Biochemist: The target is a bacterial winged helix-turn-helix domain-containing protein: MQETIGMTAGLVWNYLNTNGPATTLKLKSALGISNSQLHLALGWLARENKIEITQLKHTCRISLGQ

The starting antibody Fv, its heavy (H:) and light (L:) chains each numbered sequentially, is: VH: QVQLQQSGSEMARPGASVKLPCKASGDDFKSYAYHWVKQRHGHGPEWIGNINASGGYTNYAEKFKNKVTLTVDRSSRTVYMHLSRLTSEDSAVYYCTRAEFEKTLGYWGQGTSLTVSS VL: DILMTQTPLSLPVSLGDQASISCRSSQNLQTPGGINFLEWYLQRPGQSPKLLIYKASNRDSGVPDRFSGSGSGTDFTLKISRVEAEDLGIYYCFQSLQPPPTFGGGTKLEIK

Predicted starting complex, target first:
């Protein structure tokens, strides 16, 4: 379970690195992952200070941090 | 439709440095990652590295990490590739590209032809 | 680094022929969600490369439907149902699943 979360976090990070910022909906679509897989991966990346999460009206925009 | 404007040709001497611009037209410059690709005459393309315009985050292929530095100037909507310690092996066409959603190299500039000669 | 191997290196055709180009990767390009991070590019003589196909099978805007991409995992194919003169050039496959992104060696589509 944690191994899968770490792998998904790596895919999310790589997508943001190669493509730029994305909404949560775009990340799910681009990677073919579930909402729960995405949020676990985002939690992993946020804990490591690798992303910034910007609240929008109806979604979140995810970008690489420092 | 985005356009990526690059200089047509550049000349430099061995040992010098050069700074190749890539100016992006259109809205939302900071929403994208920009990639650079090297292509020597008669050879296939090689990926050099990328930069995220939002935070300036960069990645480089190992072969280029001590040769190339990528930067952005958000006010002029320009990505720069700095090449140092030039040799004749650096003579090539250098393409600037922009990612979009699921497309890694979705849009391409026309390329800058760099000639390094004594 | 993921090695991308294209075959054939050169593909002579007559206009109107069907053409088929293979790309094989040294590692799996498919995410657990079934998304293949493979793209196809065409470089016509004297021009920049141009995106044809993304995610293995999706045509970019403006790409004619005679181009189709297929395959998954480590084996991918680009097909051109009826070759036209503007299709001549060098085709490259490209992966962006693992850094660094890498190109295949190219397949030159040329007139017999």
């Amino acid at each position: 379970m944690q191994e899968t979360i770490g792998m998904t976090a790596g895919l999310v990070w790589n997508y943001l690195n190669t493509n730029g910022p994305a909404t949560t909906l775009k990340l799910k679509s681009a990677l073919g992952i579930s909402n729960s897989q995405l949020h676990l991966a985002l939690g992993w990346l946020a804990r490591e200070n690798k992303i910034e999460i910007t609240q929008l009206k109806h979604t979140c925009r995810i970008s690489l941090g420092q | 439709q985005v356009q990526l404007q690059q200089s047509g040709s550049e000349m430099a001497r061995p040992g010098a440095s050069v700074k190749l611009p890539c100016k992006a037209s259109g809205d939302d410059f900071k929403s994208y990652a920009y990639h650079w690709v090297k292509q020597r005459h008669g050879h296939g393309p090689e990926w050099i590295g990328n930069i995220n315009a939002s935070g300036g985050y960069t990645n480089y292929a190992e072969k280029f990490k001590n040769k190339v530095t990528l930067t952005v100037d958000r006010s002029s909507r320009t990505v720069y590739m700095h090449l140092s310690r030039l040799t004749s092996e650096d003579s090539a066409v250098y393409y600037c590209t922009r990612a979009e959603f699921e497309k890694t190299l979705g849009y391409w500039g026309q390329g800058t032809s760099l000639t390094v000669s004594s | 680094d993921i090695l991308m191997t294209q075959t054939p290196l050169s593909l002579p055709v007559s206009l109107g022929d069907q053409a088929s180009i293979s790309c094989r990767s040294s590692q799996n390009l498919q995410t657990p969600g079934g998304i293949n991070f493979l793209e196809w590019y065409l470089q016509r003589p004297g021009q920049s490369p141009k995106l044809l196909i993304y995610k293995a099978s999706n045509r970019d805007s403006g790409v004619p439907d005679r181009f189709s991409g297929s395959g998954s995992g480590t084996d991918f194919t680009l097909k051109i149902s009826r070759v036209e003169a503007e299709d001549l050039g060098i085709y490259y496959c490209f992966q962006s699943l693992q850094p660094p992104p890498t190109f295949g060696g190219g397949t030159k589509l040329e007139i017999k």

Structural biologist: All structures and binding changes here are computed, and none is confirmed by measurement.

Biochemist: Is complex formation favoured or disfavoured by L:Thr31→Ile with L:Ile35→Thr?

Structural biologist: Strongly disfavoured, in the prediction. Originally, L:Thr31 rests on target Leu11 and hydrogen-bonds to target Leu31's backbone, while L:Ile35 covers target Leu31 and Gly32. Losing a hydroxyl at one site and hydrophobic surface at the other could both hurt, but the candidate cannot be placed reliably.

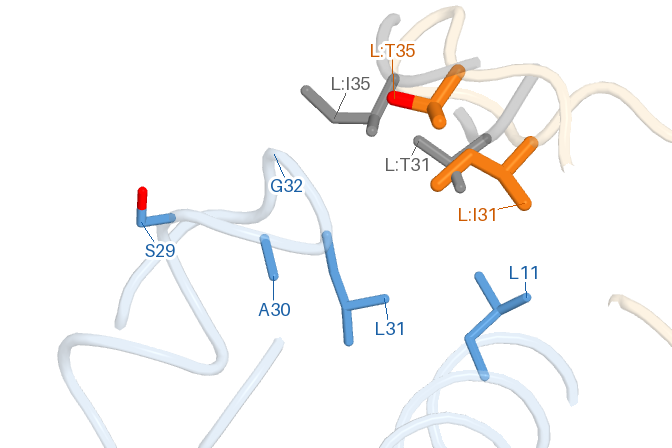
L:Thr31→Ile and L:Ile35→Thr near target Leu11, Leu31 and Gly32, with old side chains gray, new ones orange and target residues blue. Dashes in these pictures mark polar contacts in a single prediction; only those that persist from model to model count as bonds in the text.

Biochemist: Is it a worse binder after L:Thr31→Val and L:Phe37→Leu?

Structural biologist: Yes, it is predicted to bind far worse. Valine keeps threonine's shape without its hydroxyl, and leucine replaces a ring lying against target Leu31. With no dependable model of the complex, either could be responsible.

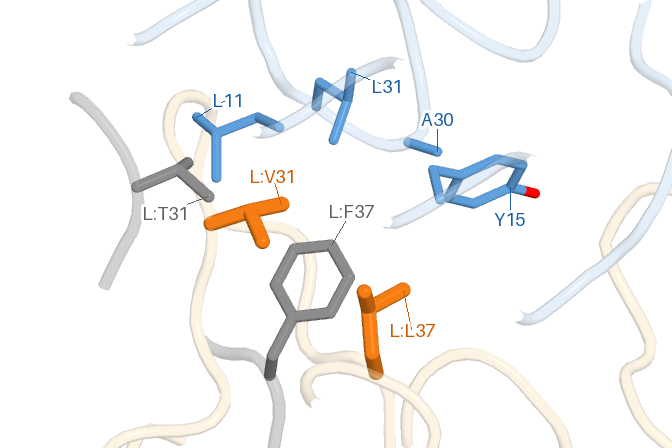
L:Thr31→Val and L:Phe37→Leu beside target Leu11, Tyr15 and Leu31.

Biochemist: Would H:Tyr32→Thr with H:His35→Asn bind better or worse than the start?

Structural biologist: Far worse, as computed. H:Tyr32 only grazes target Asn19 through Pro21, whereas H:His35 sits against target Thr18 and hydrogen-bonds to its backbone. That makes histidine the likelier loss, although the new arrangement is uncertain.

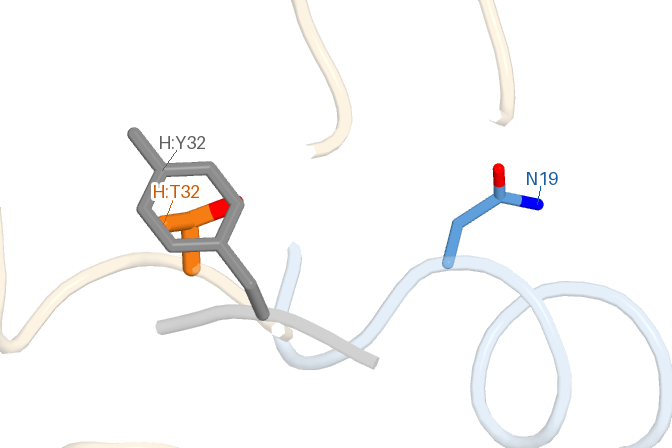
H:Tyr32→Thr near target Asn19.

Biochemist: Would H:Lys30→Leu with H:Asn59→Met bind less well?

Structural biologist: No, it is expected to bind better, and becomes the working design. H:Met59 packs against target Asn17, which asparagine hardly reached. H:Leu30 gives up lysine's faint contacts with target Pro21 and Arg61, and L:Lys55 stops resting on target Ala30. Methionine's longer reach may help, but the swaps aren't separated.

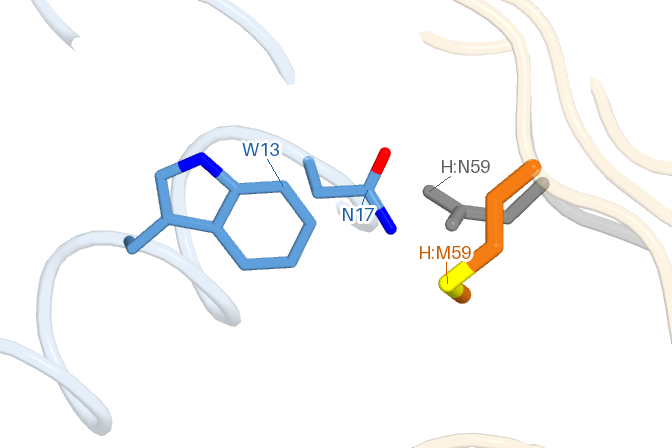
H:Asn59→Met beside target Trp13 and Asn17.

Biochemist: Good or bad for binding: H:Asn50→Trp with H:Tyr57→Glu?

Structural biologist: Very bad, by prediction. H:Asn50 hydrogen-bonds to target Asn17's backbone, and H:Tyr57 lies on target Trp13 and Leu64. No trustworthy placement emerges, but bulk at a backbone bond and charge against a hydrophobic patch both seem unsuitable.

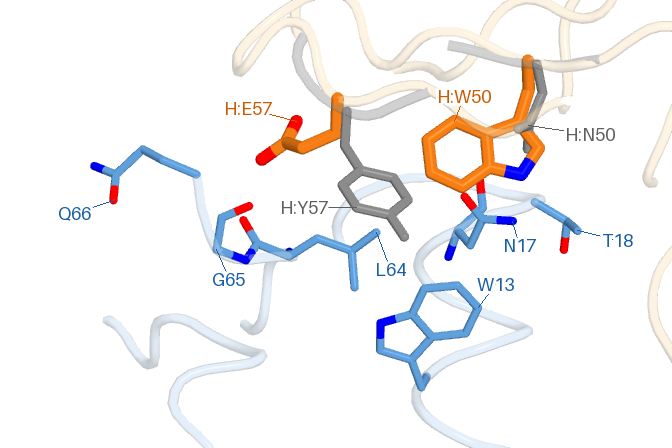
H:Asn50→Trp and H:Tyr57→Glu, overlaid on the earlier pose, near target Trp13, Asn17 and Leu64.

Biochemist: Do H:Phe101→Gly and H:Lys103→Glu favour or disfavour the complex?

Structural biologist: They disfavour it in the model. Glycine keeps a backbone hydrogen bond to target Tyr15, but loses another to target Asn19 and the ring's packing against target Lys26. H:Glu102 also leaves target Ala30. Either residue at H:103 merely brushes target Asn19, so removing phenylalanine probably matters more.

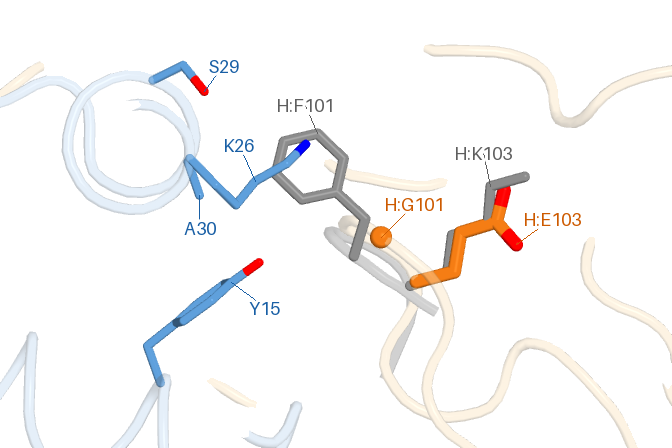
H:Phe101→Gly and H:Lys103→Glu near target Tyr15, Lys26 and Ala30.

Biochemist: Is the working design a worse binder after L:Ile35→Thr and L:Pro99→Asn?

Structural biologist: Yes, predicted binding is worse. The smaller, polar threonine scarcely reaches target Leu31 and Gly32, which isoleucine covered. L:Asn99 replaces proline's packing against target Asn14 with a hydrogen bond, and H:Met59 gains target Trp13, apparently without compensating.

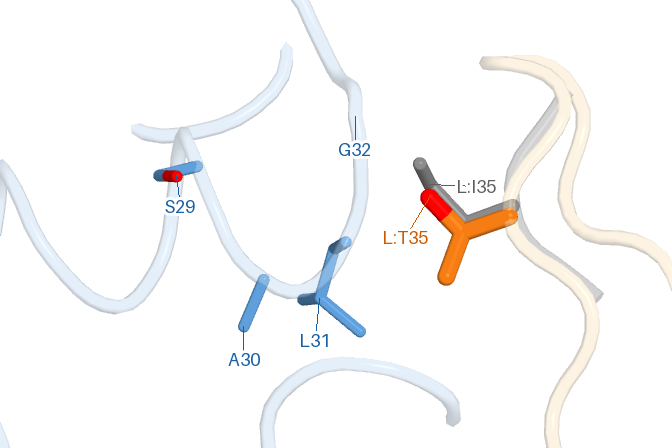
L:Ile35→Thr beside target Leu31 and Gly32.

Biochemist: Would a candidate with H:Met59→Asn and L:Phe37→Leu bind better or worse?

Structural biologist: Worse, as modelled. Packing fades between H:59 and target Asn17, and between L:37 and target Leu31. The smaller side chains plausibly loosen both patches, even though L:Thr31 and L:Pro32 settle against target Leu31 and Leu11, respectively.

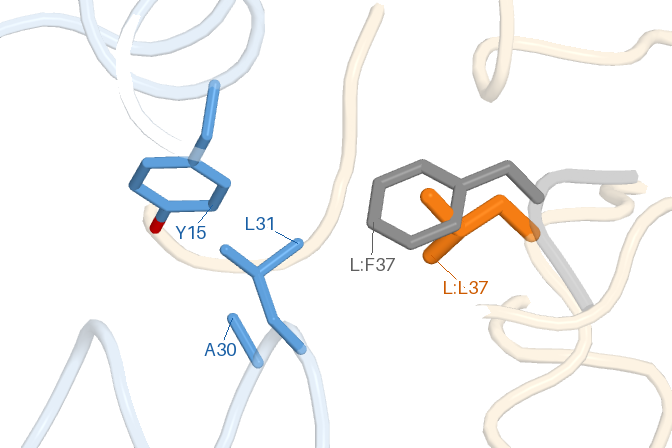
L:Phe37→Leu near target Tyr15, Ala30 and Leu31.

Biochemist: Would L:Pro32→Arg with L:Ser96→Gly bind less well?

Structural biologist: Yes, less well, the prediction says. L:32 trades a glancing contact with target Leu11 for others with Thr4 and Met7. L:Gly96 retains the backbone bond to target Asn14, while H:Met59 slips off target Asn17. These contacts explain little; added loop flexibility is one possibility.

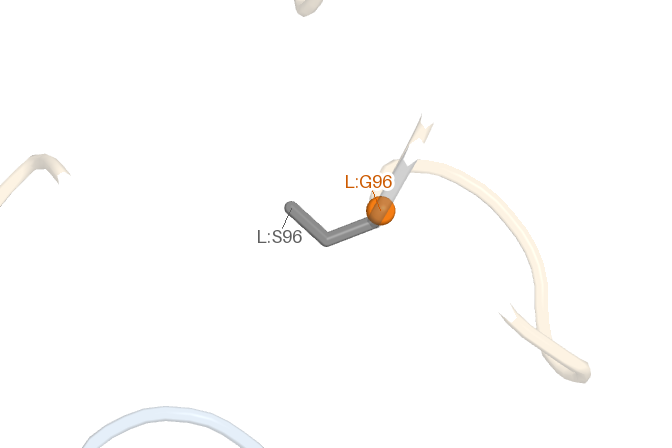
L:Ser96→Gly, with no target residue close enough to draw.

Biochemist: Are H:Asn52→Tyr and H:Tyr57→Trp good or bad for binding?

Structural biologist: Bad, as computed. H:Tyr52 bonds to the backbone of target Leu16 instead of Asn17, and both new rings spread over target Leu64 and nearby residues. Despite further light-chain packing, L:Ser96 loses its bond to target Asn14, H:Ala33 leaves target Asn19, and H:Glu102 leaves target Ala30. The added bulk may shift the antibody off those anchors.

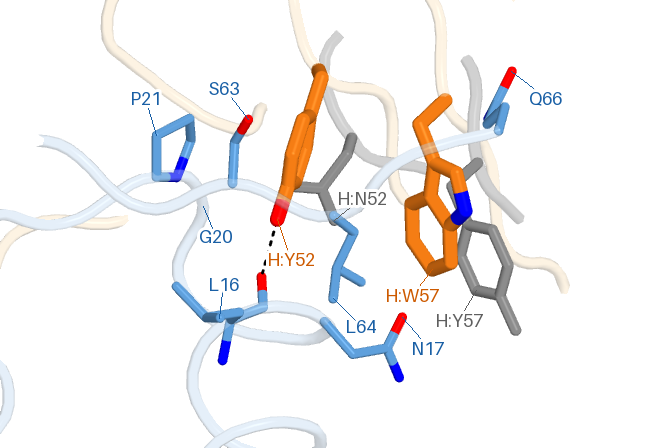
H:Asn52→Tyr and H:Tyr57→Trp near target Leu16, Asn17 and Leu64.

Biochemist: Is association favoured or disfavoured by H:Met59→Asn with L:Leu97→Phe?

Structural biologist: Neither; predicted binding is about the same, so the working design stays. L:Phe97 keeps the backbone bond to target Asn14 and adds packing against target Leu11, while H:Glu100's backbone bonds to target Asn19. These gains may offset losing methionine's contact with target Asn17.

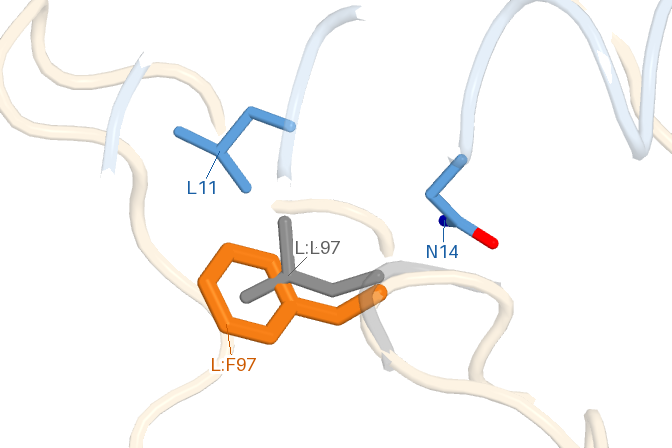
L:Leu97→Phe beside target Leu11 and Asn14.

Biochemist: Is binding worse after H:Asn52→Glu and L:Gly33→Lys?

Structural biologist: Yes, far worse in the prediction. H:Asn52 bonds to target Asn17's backbone, and L:Gly33 skims target Leu31 and Gly32. Unlike asparagine, glutamate's charged side chain cannot donate a hydrogen bond, but without a reliable structure that explanation is tentative.

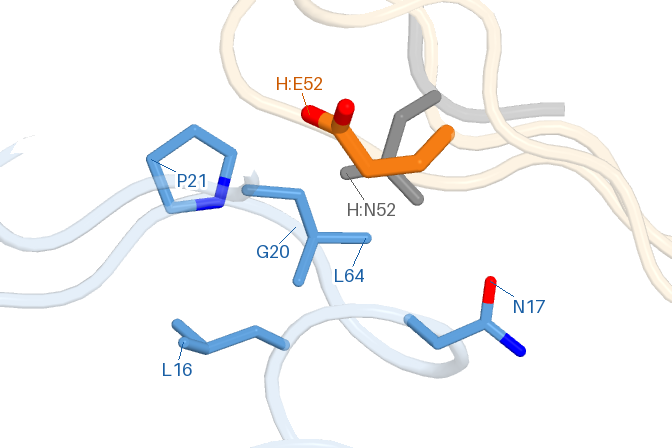
H:Asn52→Glu near target Leu16 and Asn17.

Biochemist: Would L:Phe37→Trp with L:Ser96→Met bind better or worse?

Structural biologist: It is expected to bind worse. L:Trp37 exchanges target Leu31 for Tyr15 and Ala30, bonding to the latter's backbone, and L:Met96 adds contact with target Thr18. However, H:Phe101 loses its backbone bonds to target Tyr15 and Asn19, and H:Met59 leaves target Asn17. Larger residues here may displace the heavy chain.

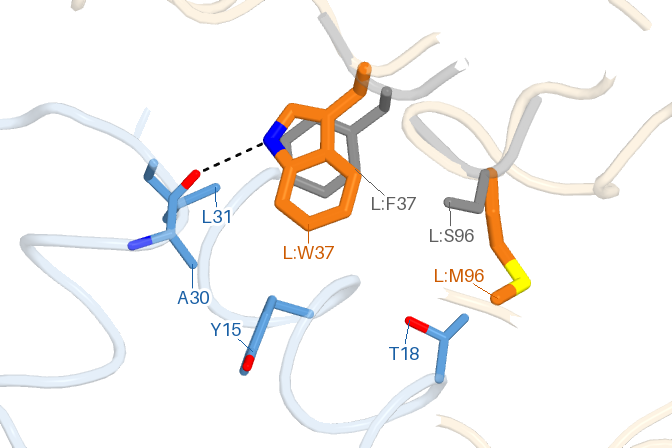
L:Phe37→Trp and L:Ser96→Met near target Tyr15, Thr18 and Ala30.

Biochemist: Would H:Glu102→Gly with L:Gly33→Tyr bind less well?

Structural biologist: No, modelled binding is better, and both swaps join the working design. Where glycine hardly met the target, L:Tyr33 hydrogen-bonds to its Thr8 and nestles among its Thr8, Leu11, Ile33 and Gln37. H:Gly102 gives up packing against target Ala30 for a backbone bond to target Asn19, which H:Ala33 now bonds too. H:Phe101 loses both backbone bonds and H:Met59 leaves target Asn17. The filled patch, the rearranged loop or both could explain the gain.

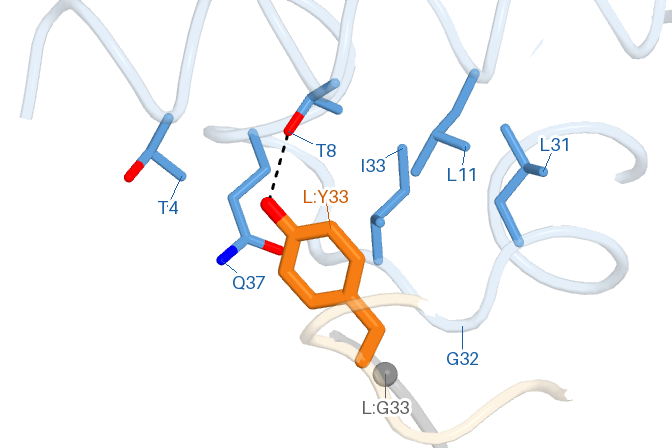
L:Gly33→Tyr among target Thr8, Leu11, Ile33 and Gln37.

Biochemist: Good or bad: H:Gly55→Ala with L:Ser96→Arg?

Structural biologist: Neither, by prediction, so they aren't kept. H:Ala55 remains peripheral, near target Leu64 and Gln66. L:Arg96 keeps the backbone bond to target Asn14, touches Thr18 and bonds to Asn19, while H:Gly102 switches from target Asn19 to Tyr15. Contacts appear redistributed with little net benefit.

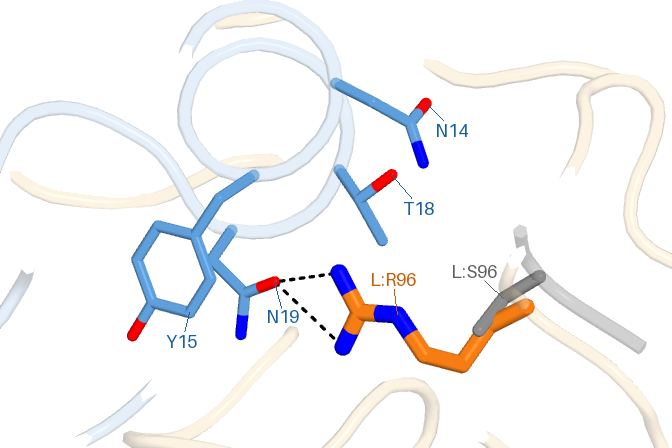
L:Ser96→Arg near target Asn14, Thr18 and Asn19.

Biochemist: Do H:Ser54→Asp and L:Tyr33→Ala favour or disfavour complex formation?

Structural biologist: Neither, as computed, and the working design stands. Alanine loses tyrosine's contacts and rests on target Gly32, while H:Asp54 packs against target Pro21, which serine only brushed. H:Asn52 loses a bond to target Leu16's backbone. Either aspartate compensates, or tyrosine contributes less than its contacts suggest.

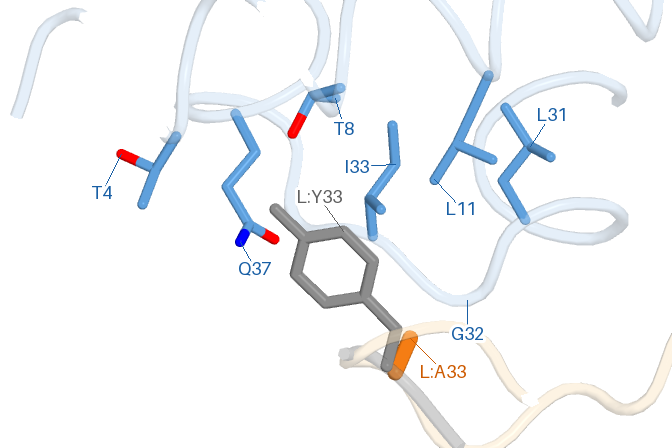
L:Tyr33→Ala near target Thr8, Leu11 and Gly32.

Biochemist: Is it a worse binder after H:Gly102→Tyr and L:Tyr33→Arg?

Structural biologist: Yes, predicted binding is far worse. H:Tyr102 meets target Ala30 but loses the backbone bond to target Asn19, and H:Phe101 leaves target Ser29. L:Arg33 touches target Gly32 and bonds to Gln37, abandoning Thr8 and Leu11. Since alanine seemed tolerable at L:33, losing glycine may be the larger cost, though arginine's charge could also hurt.

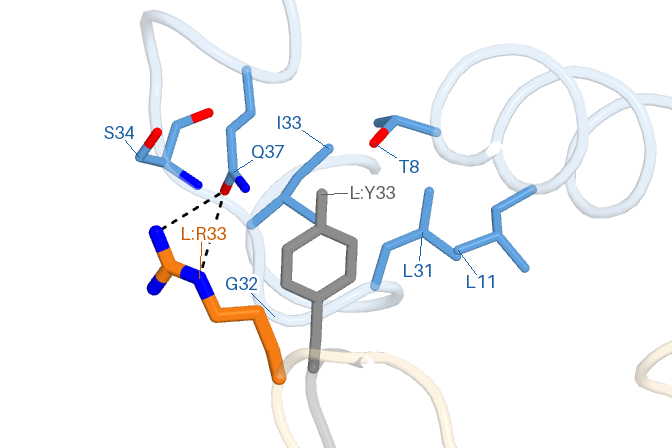
L:Tyr33→Arg near target Thr8, Gly32 and Gln37.

Biochemist: Which candidate is best overall?

Structural biologist: The one carrying H:Lys30→Leu, H:Asn59→Met, H:Glu102→Gly and L:Gly33→Tyr, predicted to bind far better than the start, with a confidently modelled interface: VH: QVQLQQSGSEMARPGASVKLPCKASGDDFLSYAYHWVKQRHGHGPEWIGNINASGGYTMYAEKFKNKVTLTVDRSSRTVYMHLSRLTSEDSAVYYCTRAEFGKTLGYWGQGTSLTVSS VL: DILMTQTPLSLPVSLGDQASISCRSSQNLQTPYGINFLEWYLQRPGQSPKLLIYKASNRDSGVPDRFSGSGSGTDFTLKISRVEAEDLGIYYCFQSLQPPPTFGGGTKLEIK

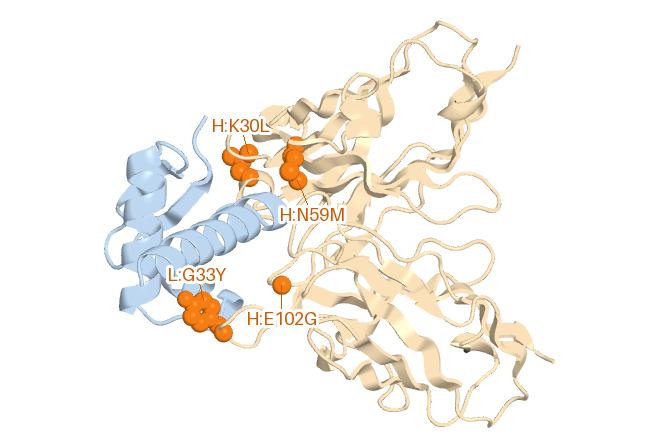
The final complex, target pale blue and binder pale orange, with side chains differing from the start as orange spheres.

Biochemist: What does this target want from a binder?

Structural biologist: The predictions favour polar side chains at H:His35, H:Asn50 and H:Asn52, hydrogen-bonding to the target backbone from Leu16 to Thr18. The binder's own backbone holds target Asn19 through H:Ala33 and a small H:Gly102, and target Asn14 through L:Ser96 and L:Leu97.

Around these, they favour aromatic rings at H:57, H:101 and L:37, threonine at L:31, and hydrophobic isoleucine at L:35 against target Leu31. H:Met59 and L:Tyr33 fit, though each seems replaceable alongside another swap.

Because the swaps come in pairs, single-position lessons remain inferences. Still, the predictions argue against removing those rings, introducing charge at H:52 or H:57, or adding bulk at H:50, H:52, H:102 or L:37, where extra contact can cost existing backbone hydrogen bonds.